User: I want to understand the surface a 64-residue minibinder covers on the head decoration protein from Oceanospirillaceae, whose sequence here may be only one domain. These are the two chains.
Target: MIEQYIPETWVTGSEPMVTVEGKLAAGLTVAKYTPLGLKKSTGEFHVWDPAATDGTEVAVRLAPAVLDSTGGAVSVQLIKAGTFNPDLVAWPGAATDVQKACAFVGTPIGLQLPG
Starting binder: MKEVLKQQLEFLQEMLKEAIKFYENFEKNGGKGKTGKQTEKFLKQFYKELQEQYQEVVELLERA

Predicted starting complex, target first:
């Protein structure tokens, strides 16, 4: 049984992290805070690939932990909303500065340096 | 219902991809100066509006 504790202290603090269930495609090993995109043909999440053409070029979620789907597609909790340090995001090596700067613009995920 | 939502995602993903390509080409080919800064601001705002729509469609698809 999962109990959800949502403090009523939003006046004083950080935006709460929100996770939702999503299906991670088979065959992946995903680092914590990896951006993820939704493959439109399957409805499954893949690592964000800004060069793709199948929907995974649009970042929509972050991995909340190391995720492993090498044994087949899995349903997992994915970060939908919250404020995160962009220096901790596991950006793909092929992403340009423009692609990273735009990745979560307009989403409930915000990137903010601490301080 | 799902097919309509997938078609919307396809349209929005193509527009988001083209917006990024225009922005990258703009920076690469000399998007400097006052006119360049105004164009960059427009492209970022356009991208933001498309991504907001994309997120809404993703949420609807996940519930369907």
């Amino acid at each position: 049984m999962i109990e959800q504790y949502i403090p009523e202290t939003w006046v004083t603090g950080s935006e709460p992290m929100v996770t939702v269930e999503g299906k991670l495609a088979a065959g992946l090993t995903v680092a914590k805070y990896t951006p993820l995109g939704l493959k439109k043909s399957t409805g499954e999440f893949h690592v964000w690939d800004p060069a793709a053409t199948d929907g995974t070029e649009v970042a929509v979620r972050l991995a909340p932990a190391v995720l492993d789907s090498t044994g087949g597609a899995v349903s997992v909790q994915l970060i939908k909303a919250g404020t995160f340090n962009p220096d901790l995001v596991a950006w793909p090596g092929a992403a340009t500065d423009v692609q990273k700067a735009c990745a979560f613009v307009g989403t409930p995920i915000g990137l903010q340096l601490p301080g | 219902m799902k097919e309509v939502l997938k078609q919307q995602l396809e349209f929005l993903q193509e527009m988001l991809k083209e917006a990024i390509k225009f922005y990258e080409n703009f920076e690469k080919n000399g998007g400097k100066g006052k006119t360049g800064k105004q164009t960059e601001k427009f492209l970022k705002q356009f991208y933001k509006e498309l991504q907001e729509q994309y997120q809404e469609v993703v949420e609807l698809l996940e519930r369907a």
What does that surface look like?

Advisor: It is mixed. A largely nonpolar stretch runs through the target's Val58, Val98, Cys102 and Val105, with Gly106 and Thr107 beside it. Charged residues lie around it: Lys40 and Glu57 on one side, Arg61 and Lys80 on another, with Phe45 near the latter pair. The binder approaches with two helices joined by a loop. Everything said here about contacts and binding comes from a structure prediction model, not from experiments, and real binding may differ. For the starting binder, the model finds no placement it can trust, so its contacts can't be described.

User: The first candidate carries Gln51Lys, in the binder's second helix. What happens?

Advisor: Gln51Lys is expected to help, and it becomes the parent. The old contacts are unknown, but the new ones are clear: Lys51 lies against the target's Val58, Val105, Gly106 and Thr107, and its side chain hydrogen-bonds to the backbone of Ala59 and Ala103. Probably lysine suits this spot because its long stem is greasy while its tip is polar.

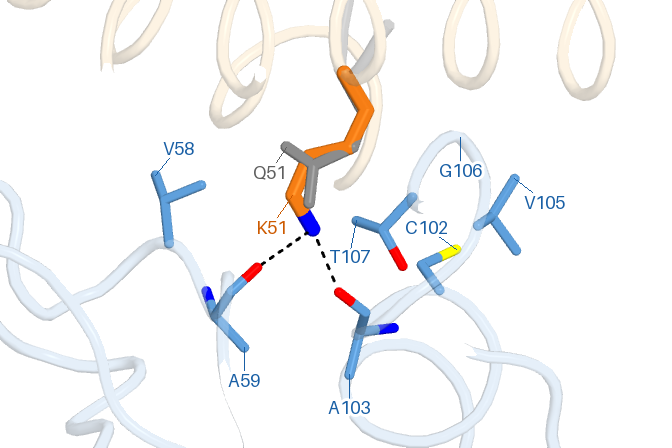
Gln51Lys beside target residues Val58, Ala59, Ala103 and Val105, with the old side chain gray, the new one orange and the target blue. Each close-up shows one of several predicted models, with close polar atoms joined by dashes; the text goes by what most predictions agree on, which may be fewer bonds.

User: Next, Lys48Leu + Glu52Gly, also in the second helix?

Advisor: This candidate is less likely to bind, by the model, so the parent stays. In the parent, Lys48 rests on the target's Val105 and Glu52 on Gly106. With both changed, the predicted placement is no longer dependable. Glycine tends to loosen helices, which may contribute, but the pair can't be separated here.

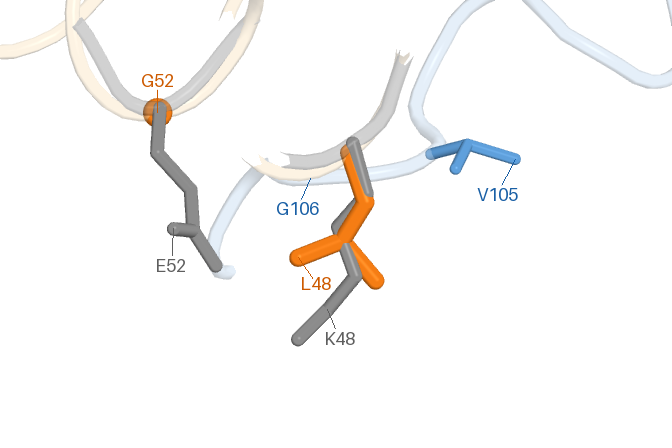
Lys48Leu and Glu52Gly near target residues Val105 and Gly106.

User: What about Glu59Asp, one carbon shorter with the same charge?

Advisor: Predicted affinity is essentially unchanged, and the parent is kept. Asp59 still forms salt bridges with the target's Arg61 and Lys80, losing only some packing against Lys80. Far away, the binder's Lys6 also drops its contact with Lys40. Keeping the negative charge is probably what matters most in this swap.

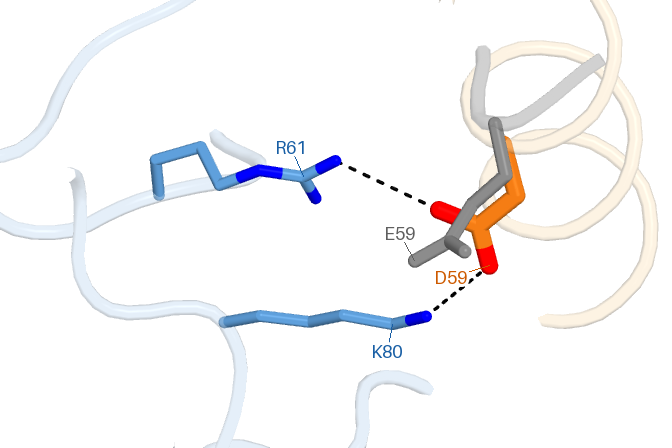
Glu59Asp facing target residues Arg61 and Lys80.

User: And Lys48Ala on its own?

Advisor: The model sees no real difference, so the parent stands. Ala48 still touches the target's Val105, although neighboring Glu52 loses its contact with Gly106. A small nonpolar side chain is presumably adequate against valine.

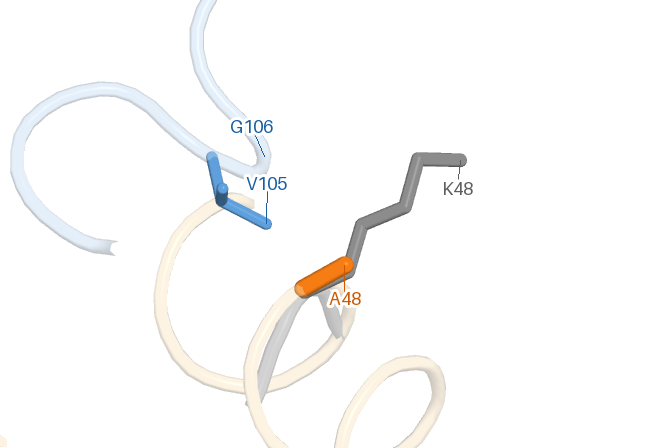
Lys48Ala near target residues Val105 and Gly106.

User: Now Tyr47Phe + Glu62Asp, two small changes in the second helix?

Advisor: Together they are expected to hurt badly, and neither is carried forward. In the parent, Tyr47 packs against the target's Cys102 and Val105 and hydrogen-bonds to the backbone of Cys102, while Glu62 lies on Phe45. The variant has no reliable predicted placement. Phenylalanine can't make tyrosine's side-chain hydrogen bond, a plausible part of the loss, but Glu62Asp came along and may share the blame.

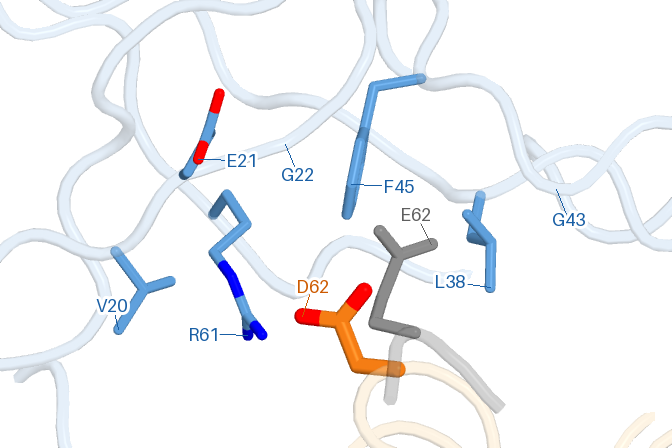
Glu62Asp near target residues Gly43, Phe45 and Arg61.

User: What if position 62 becomes glutamine instead, as Glu62Gln alone?

Advisor: Predicted affinity rises, and Glu62Gln joins Gln51Lys in the new parent. Gln62 packs on the target's Phe45 just as Glu62 did, while Lys6 eases away from Lys40. Since the packing is the same, the likeliest difference is charge: a neutral side chain may sit more comfortably beside Phe45.

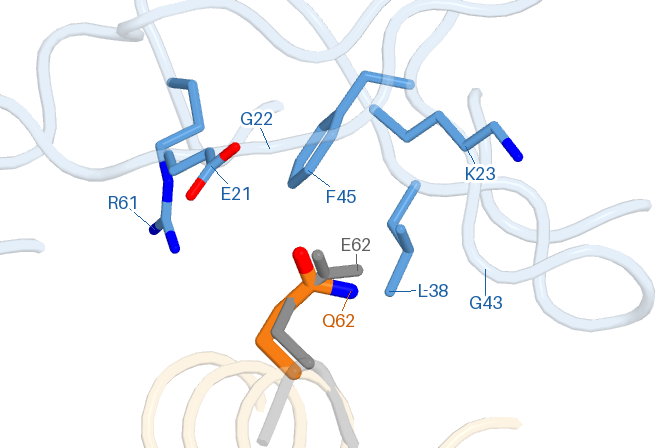
Glu62Gln near target residues Gly43, Phe45 and Arg61.

User: Then Lys6Arg + Glu24Leu in the first helix, plus Tyr54Pro in the second?

Advisor: The modelled interaction gets far weaker, and the parent remains. There, Lys6 only grazes the target's Lys40 and Ser41, Glu24 hydrogen-bonds to Thr96 and packs on Val98, and Tyr54 covers Val58 and Val60. None of these contacts can be relied on in the variant. Proline commonly disrupts a helix, so Tyr54Pro is a natural suspect, though the three were never tested apart.

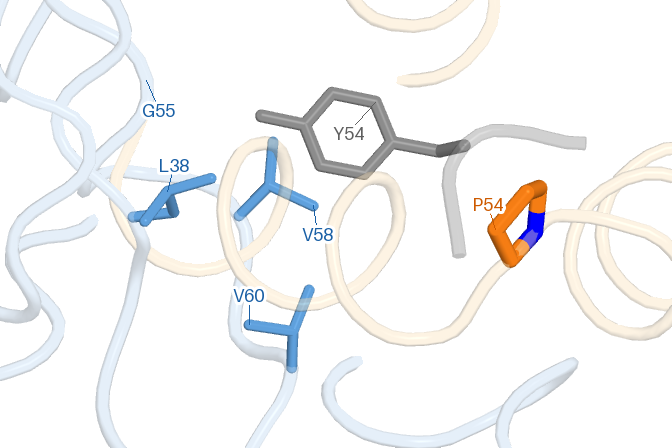
Tyr54Pro, laid onto the earlier design's pose, near target residues Val58 and Val60.

User: Another triple: Lys6Ile + Gln13Glu in the first helix, and Gly31Pro in the loop?

Advisor: This candidate is more likely to bind, by the model, and all three mutations enter the parent. Ile6 now packs against the target's Lys40. Gln13 had hydrogen bonds to Lys40, Glu57 and the backbone of Thr53; Glu13 gives those up for a salt bridge with Lys40, at the price of sitting near the negative Glu57. Position 31 has no lasting target contact before or after, and Gln55 shifts from Pro108 to Val60. Opposite charges meeting at Lys40 could explain some of the gain, but no single mutation can claim it.

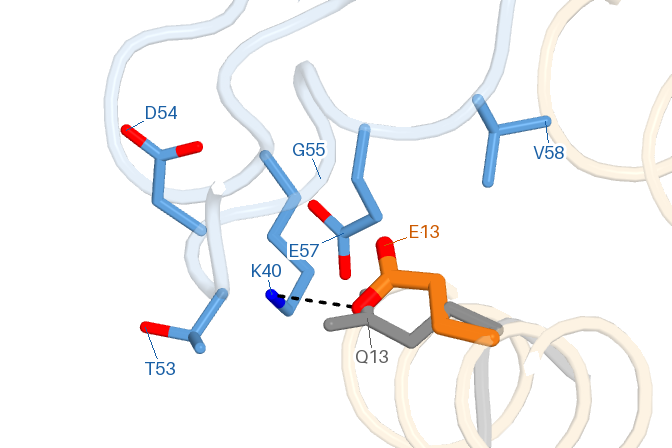
Gln13Glu near target residues Lys40, Thr53 and Glu57.

User: Back to position 47, this time with Tyr47His?

Advisor: It is expected to hurt, so Tyr47 stays in the parent. His47 keeps its contact with the target's Cys102 but loses the one with Val105. Histidine is smaller and more polar than tyrosine, which probably leaves this nonpolar spot less well filled. As the only change, it carries the blame.

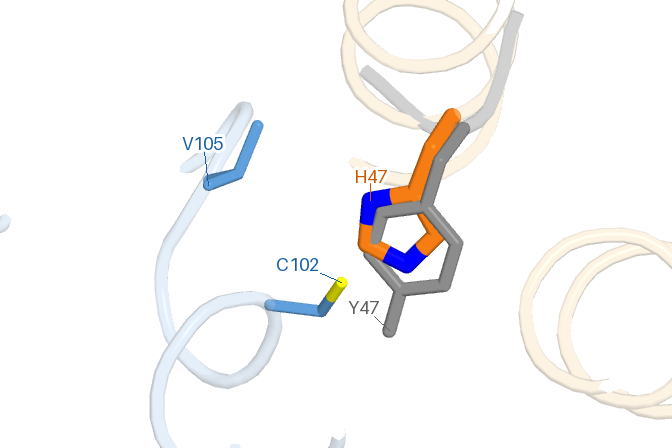
Tyr47His near target residues Cys102 and Val105.

User: Does Lys48Ala behave differently in this newer parent?

Advisor: No, the prediction is level again, and the parent is unchanged. Ala48 only skims the target's Val105 and Gly106, and Glu52 lets go of Gly106, but Gln55 picks up a hydrogen bond to Arg61. Small losses and a small gain may roughly cancel.

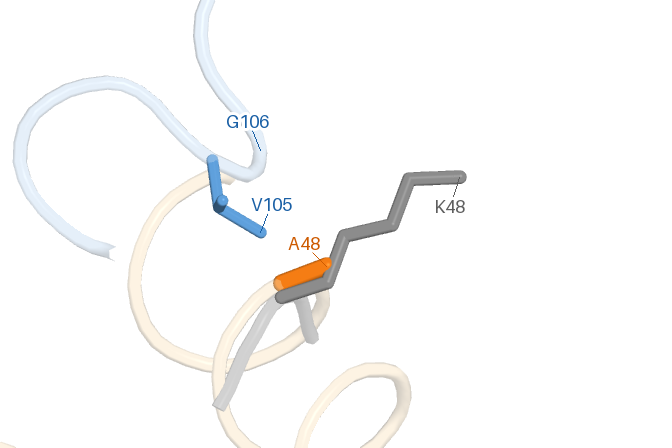
Lys48Ala in the newer parent, near target residues Val105 and Gly106.

User: How about Leu16Ile + Lys51Tyr, one in each helix?

Advisor: Predicted affinity falls sharply, and the parent keeps Leu16 and Lys51. Ile16 hardly reaches the target's Val58, which Leu16 packs against. Tyr51, however, holds all of Lys51's contacts, including the hydrogen bonds to the backbone of Ala59 and Ala103, and adds packing on those two residues. The contacts therefore don't account for so large a drop, nor do they show which mutation causes it.

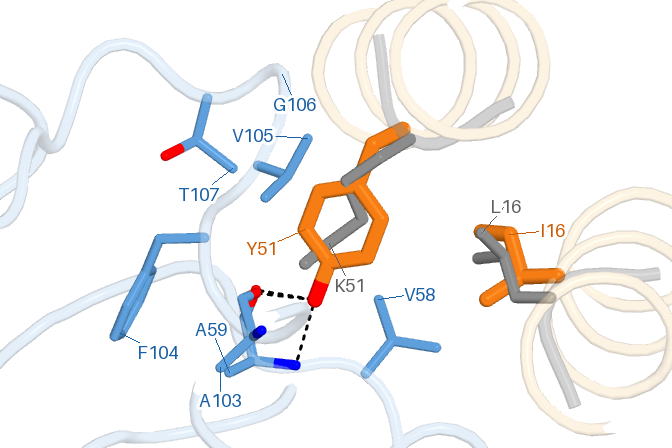
Leu16Ile and Lys51Tyr near target residues Val58, Ala59, Ala103 and Val105.

User: And Ile6Gln + Lys48Tyr + Glu59Asp?

Advisor: The modelled interaction gets weaker, so none of them is kept. Yet Gln6 still packs on the target's Lys40 and adds a hydrogen bond to its backbone, Tyr48 touches both Val105 and Gly106, and Asp59 retains its salt bridges with Arg61 and Lys80. Tyr47 even gains a hydrogen bond to the backbone of Cys102, while Glu52 loses Gly106. Contacts alone don't explain this result. Glu59Asp made no difference by itself in an earlier parent, which turns attention to the other two without proving anything.

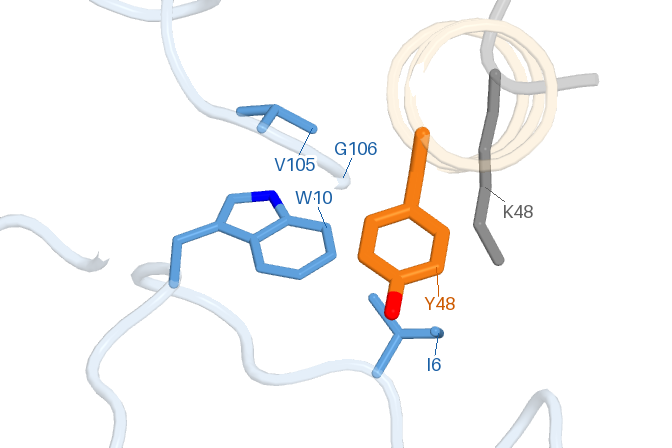
Lys48Tyr near target residues Val105 and Gly106.

User: What do Glu10His in the first helix and Gln55Val in the second do together?

Advisor: The pair is expected to help, and both go into the parent. His10 packs on the target's Lys40 as Glu10 did. Val55 keeps its contact with Thr107 but gives up Val60. Nothing in the contacts shows an obvious gain; perhaps valine pays less than glutamine for being buried, but the share owed to each mutation is unknown.

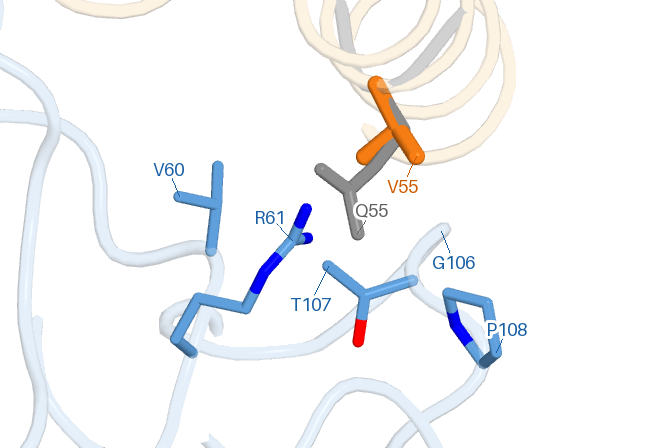
Gln55Val near target residues Val60, Gly106 and Thr107.

User: Met15Lys, in the first helix?

Advisor: It makes no appreciable difference to predicted binding, and the parent keeps Met15. Neither side chain has a lasting contact with the target, so the interface probably doesn't sense the change.

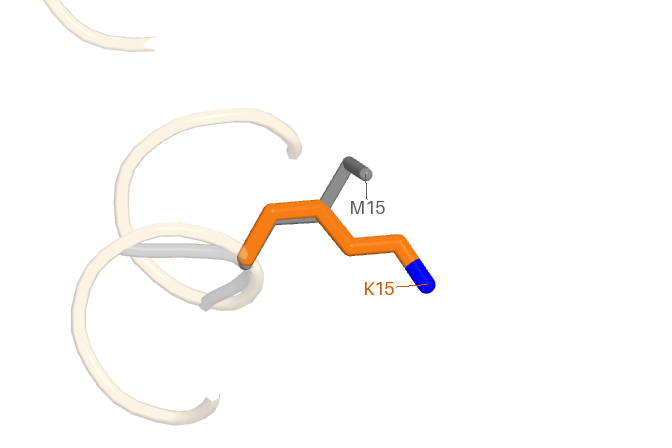
Met15Lys, with no target residue close enough to be drawn.

User: Lys48Ala once more, now in the current parent?

Advisor: Again the model calls it even, and Lys48 stays. Ala48 brushes the target's Val105 and Gly106, and Glu52 loses its contact with Gly106. The predicted interface seems to depend little on lysine's extra length here.

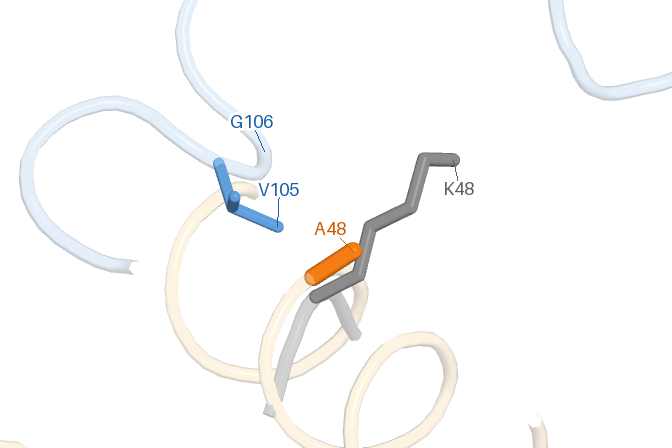
Lys48Ala in the current parent, near target residues Val105 and Gly106.

User: And Lys48Asn + Glu52Asp + Glu59Ser?

Advisor: This candidate is less likely to bind, by the model, and the parent holds. Asn48 touches the target's Val105 and Gly106, and Tyr47 gains a hydrogen bond to the backbone of Cys102. Against that, the shorter Asp52 scarcely meets Gly106, and Ser59 has only a light touch on Arg61 in place of salt bridges with Arg61 and Lys80. Losing that negative charge is a reasonable explanation, though three mutations arrived at once.

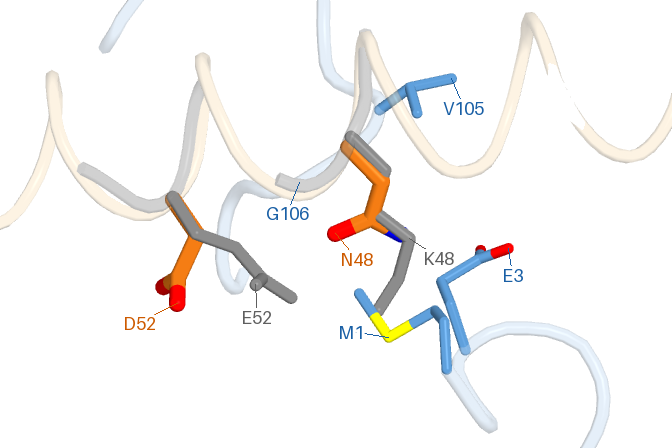
Lys48Asn and Glu52Asp near target residues Val105 and Gly106.

User: So which design comes out best overall?

Advisor: The parent that gained Glu10His + Gln55Val. It also carries Gln51Lys, Glu62Gln, Lys6Ile, Gln13Glu and Gly31Pro. It is predicted to bind far better than the starting binder, and the model is now confident of its placement.
Final binder: MKEVLIQQLHFLEEMLKEAIKFYENFEKNGPKGKTGKQTEKFLKQFYKELKEQYVEVVELLQRA

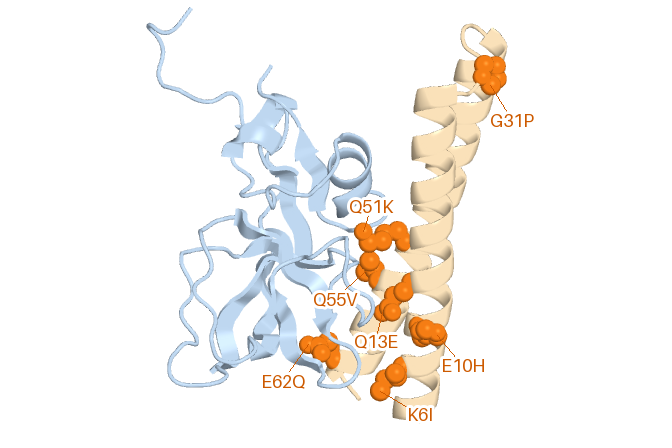
The whole final complex, with the target pale blue, the binder pale orange and the side chains that differ from the start shown as orange spheres.

User: What does this target want from a binder, then?

Advisor: The predictions favor nonpolar and aromatic side chains over the middle of the site. In the final design, Leu16 covers the target's Val58, Ile20 and Tyr23 meet Val98 and Cys102, and Tyr47 spans Cys102 and Val105. Tyr47 is best left alone: histidine hurts by itself, and phenylalanine appears in a pair that fails badly. Position 51 favors a long side chain that can both pack and hydrogen-bond to backbone; lysine clearly beats glutamine there, while tyrosine has been tried only alongside Leu16Ile, with a poor result.

Around the edge, charge should be matched. An acid at 59 faces Arg61 and Lys80, and aspartate serves about as well as glutamate; serine appears only in a losing trio. Glu13 pairs with Lys40, and Lys17 with Glu57. At 62, neutral glutamine is favored over glutamate, and in the final design it packs on Phe45 and hydrogen-bonds to the backbone of Gly43. Ile6, His10 and Val55 belong to successful groups, so their separate worth is unsettled.

Positions 15 and 48 are more forgiving: Met15Lys and Lys48Ala change little. It seems wise to avoid proline or glycine inside the second helix and to keep Glu24 and Tyr54, though that advice rests on mutations tested only in combination.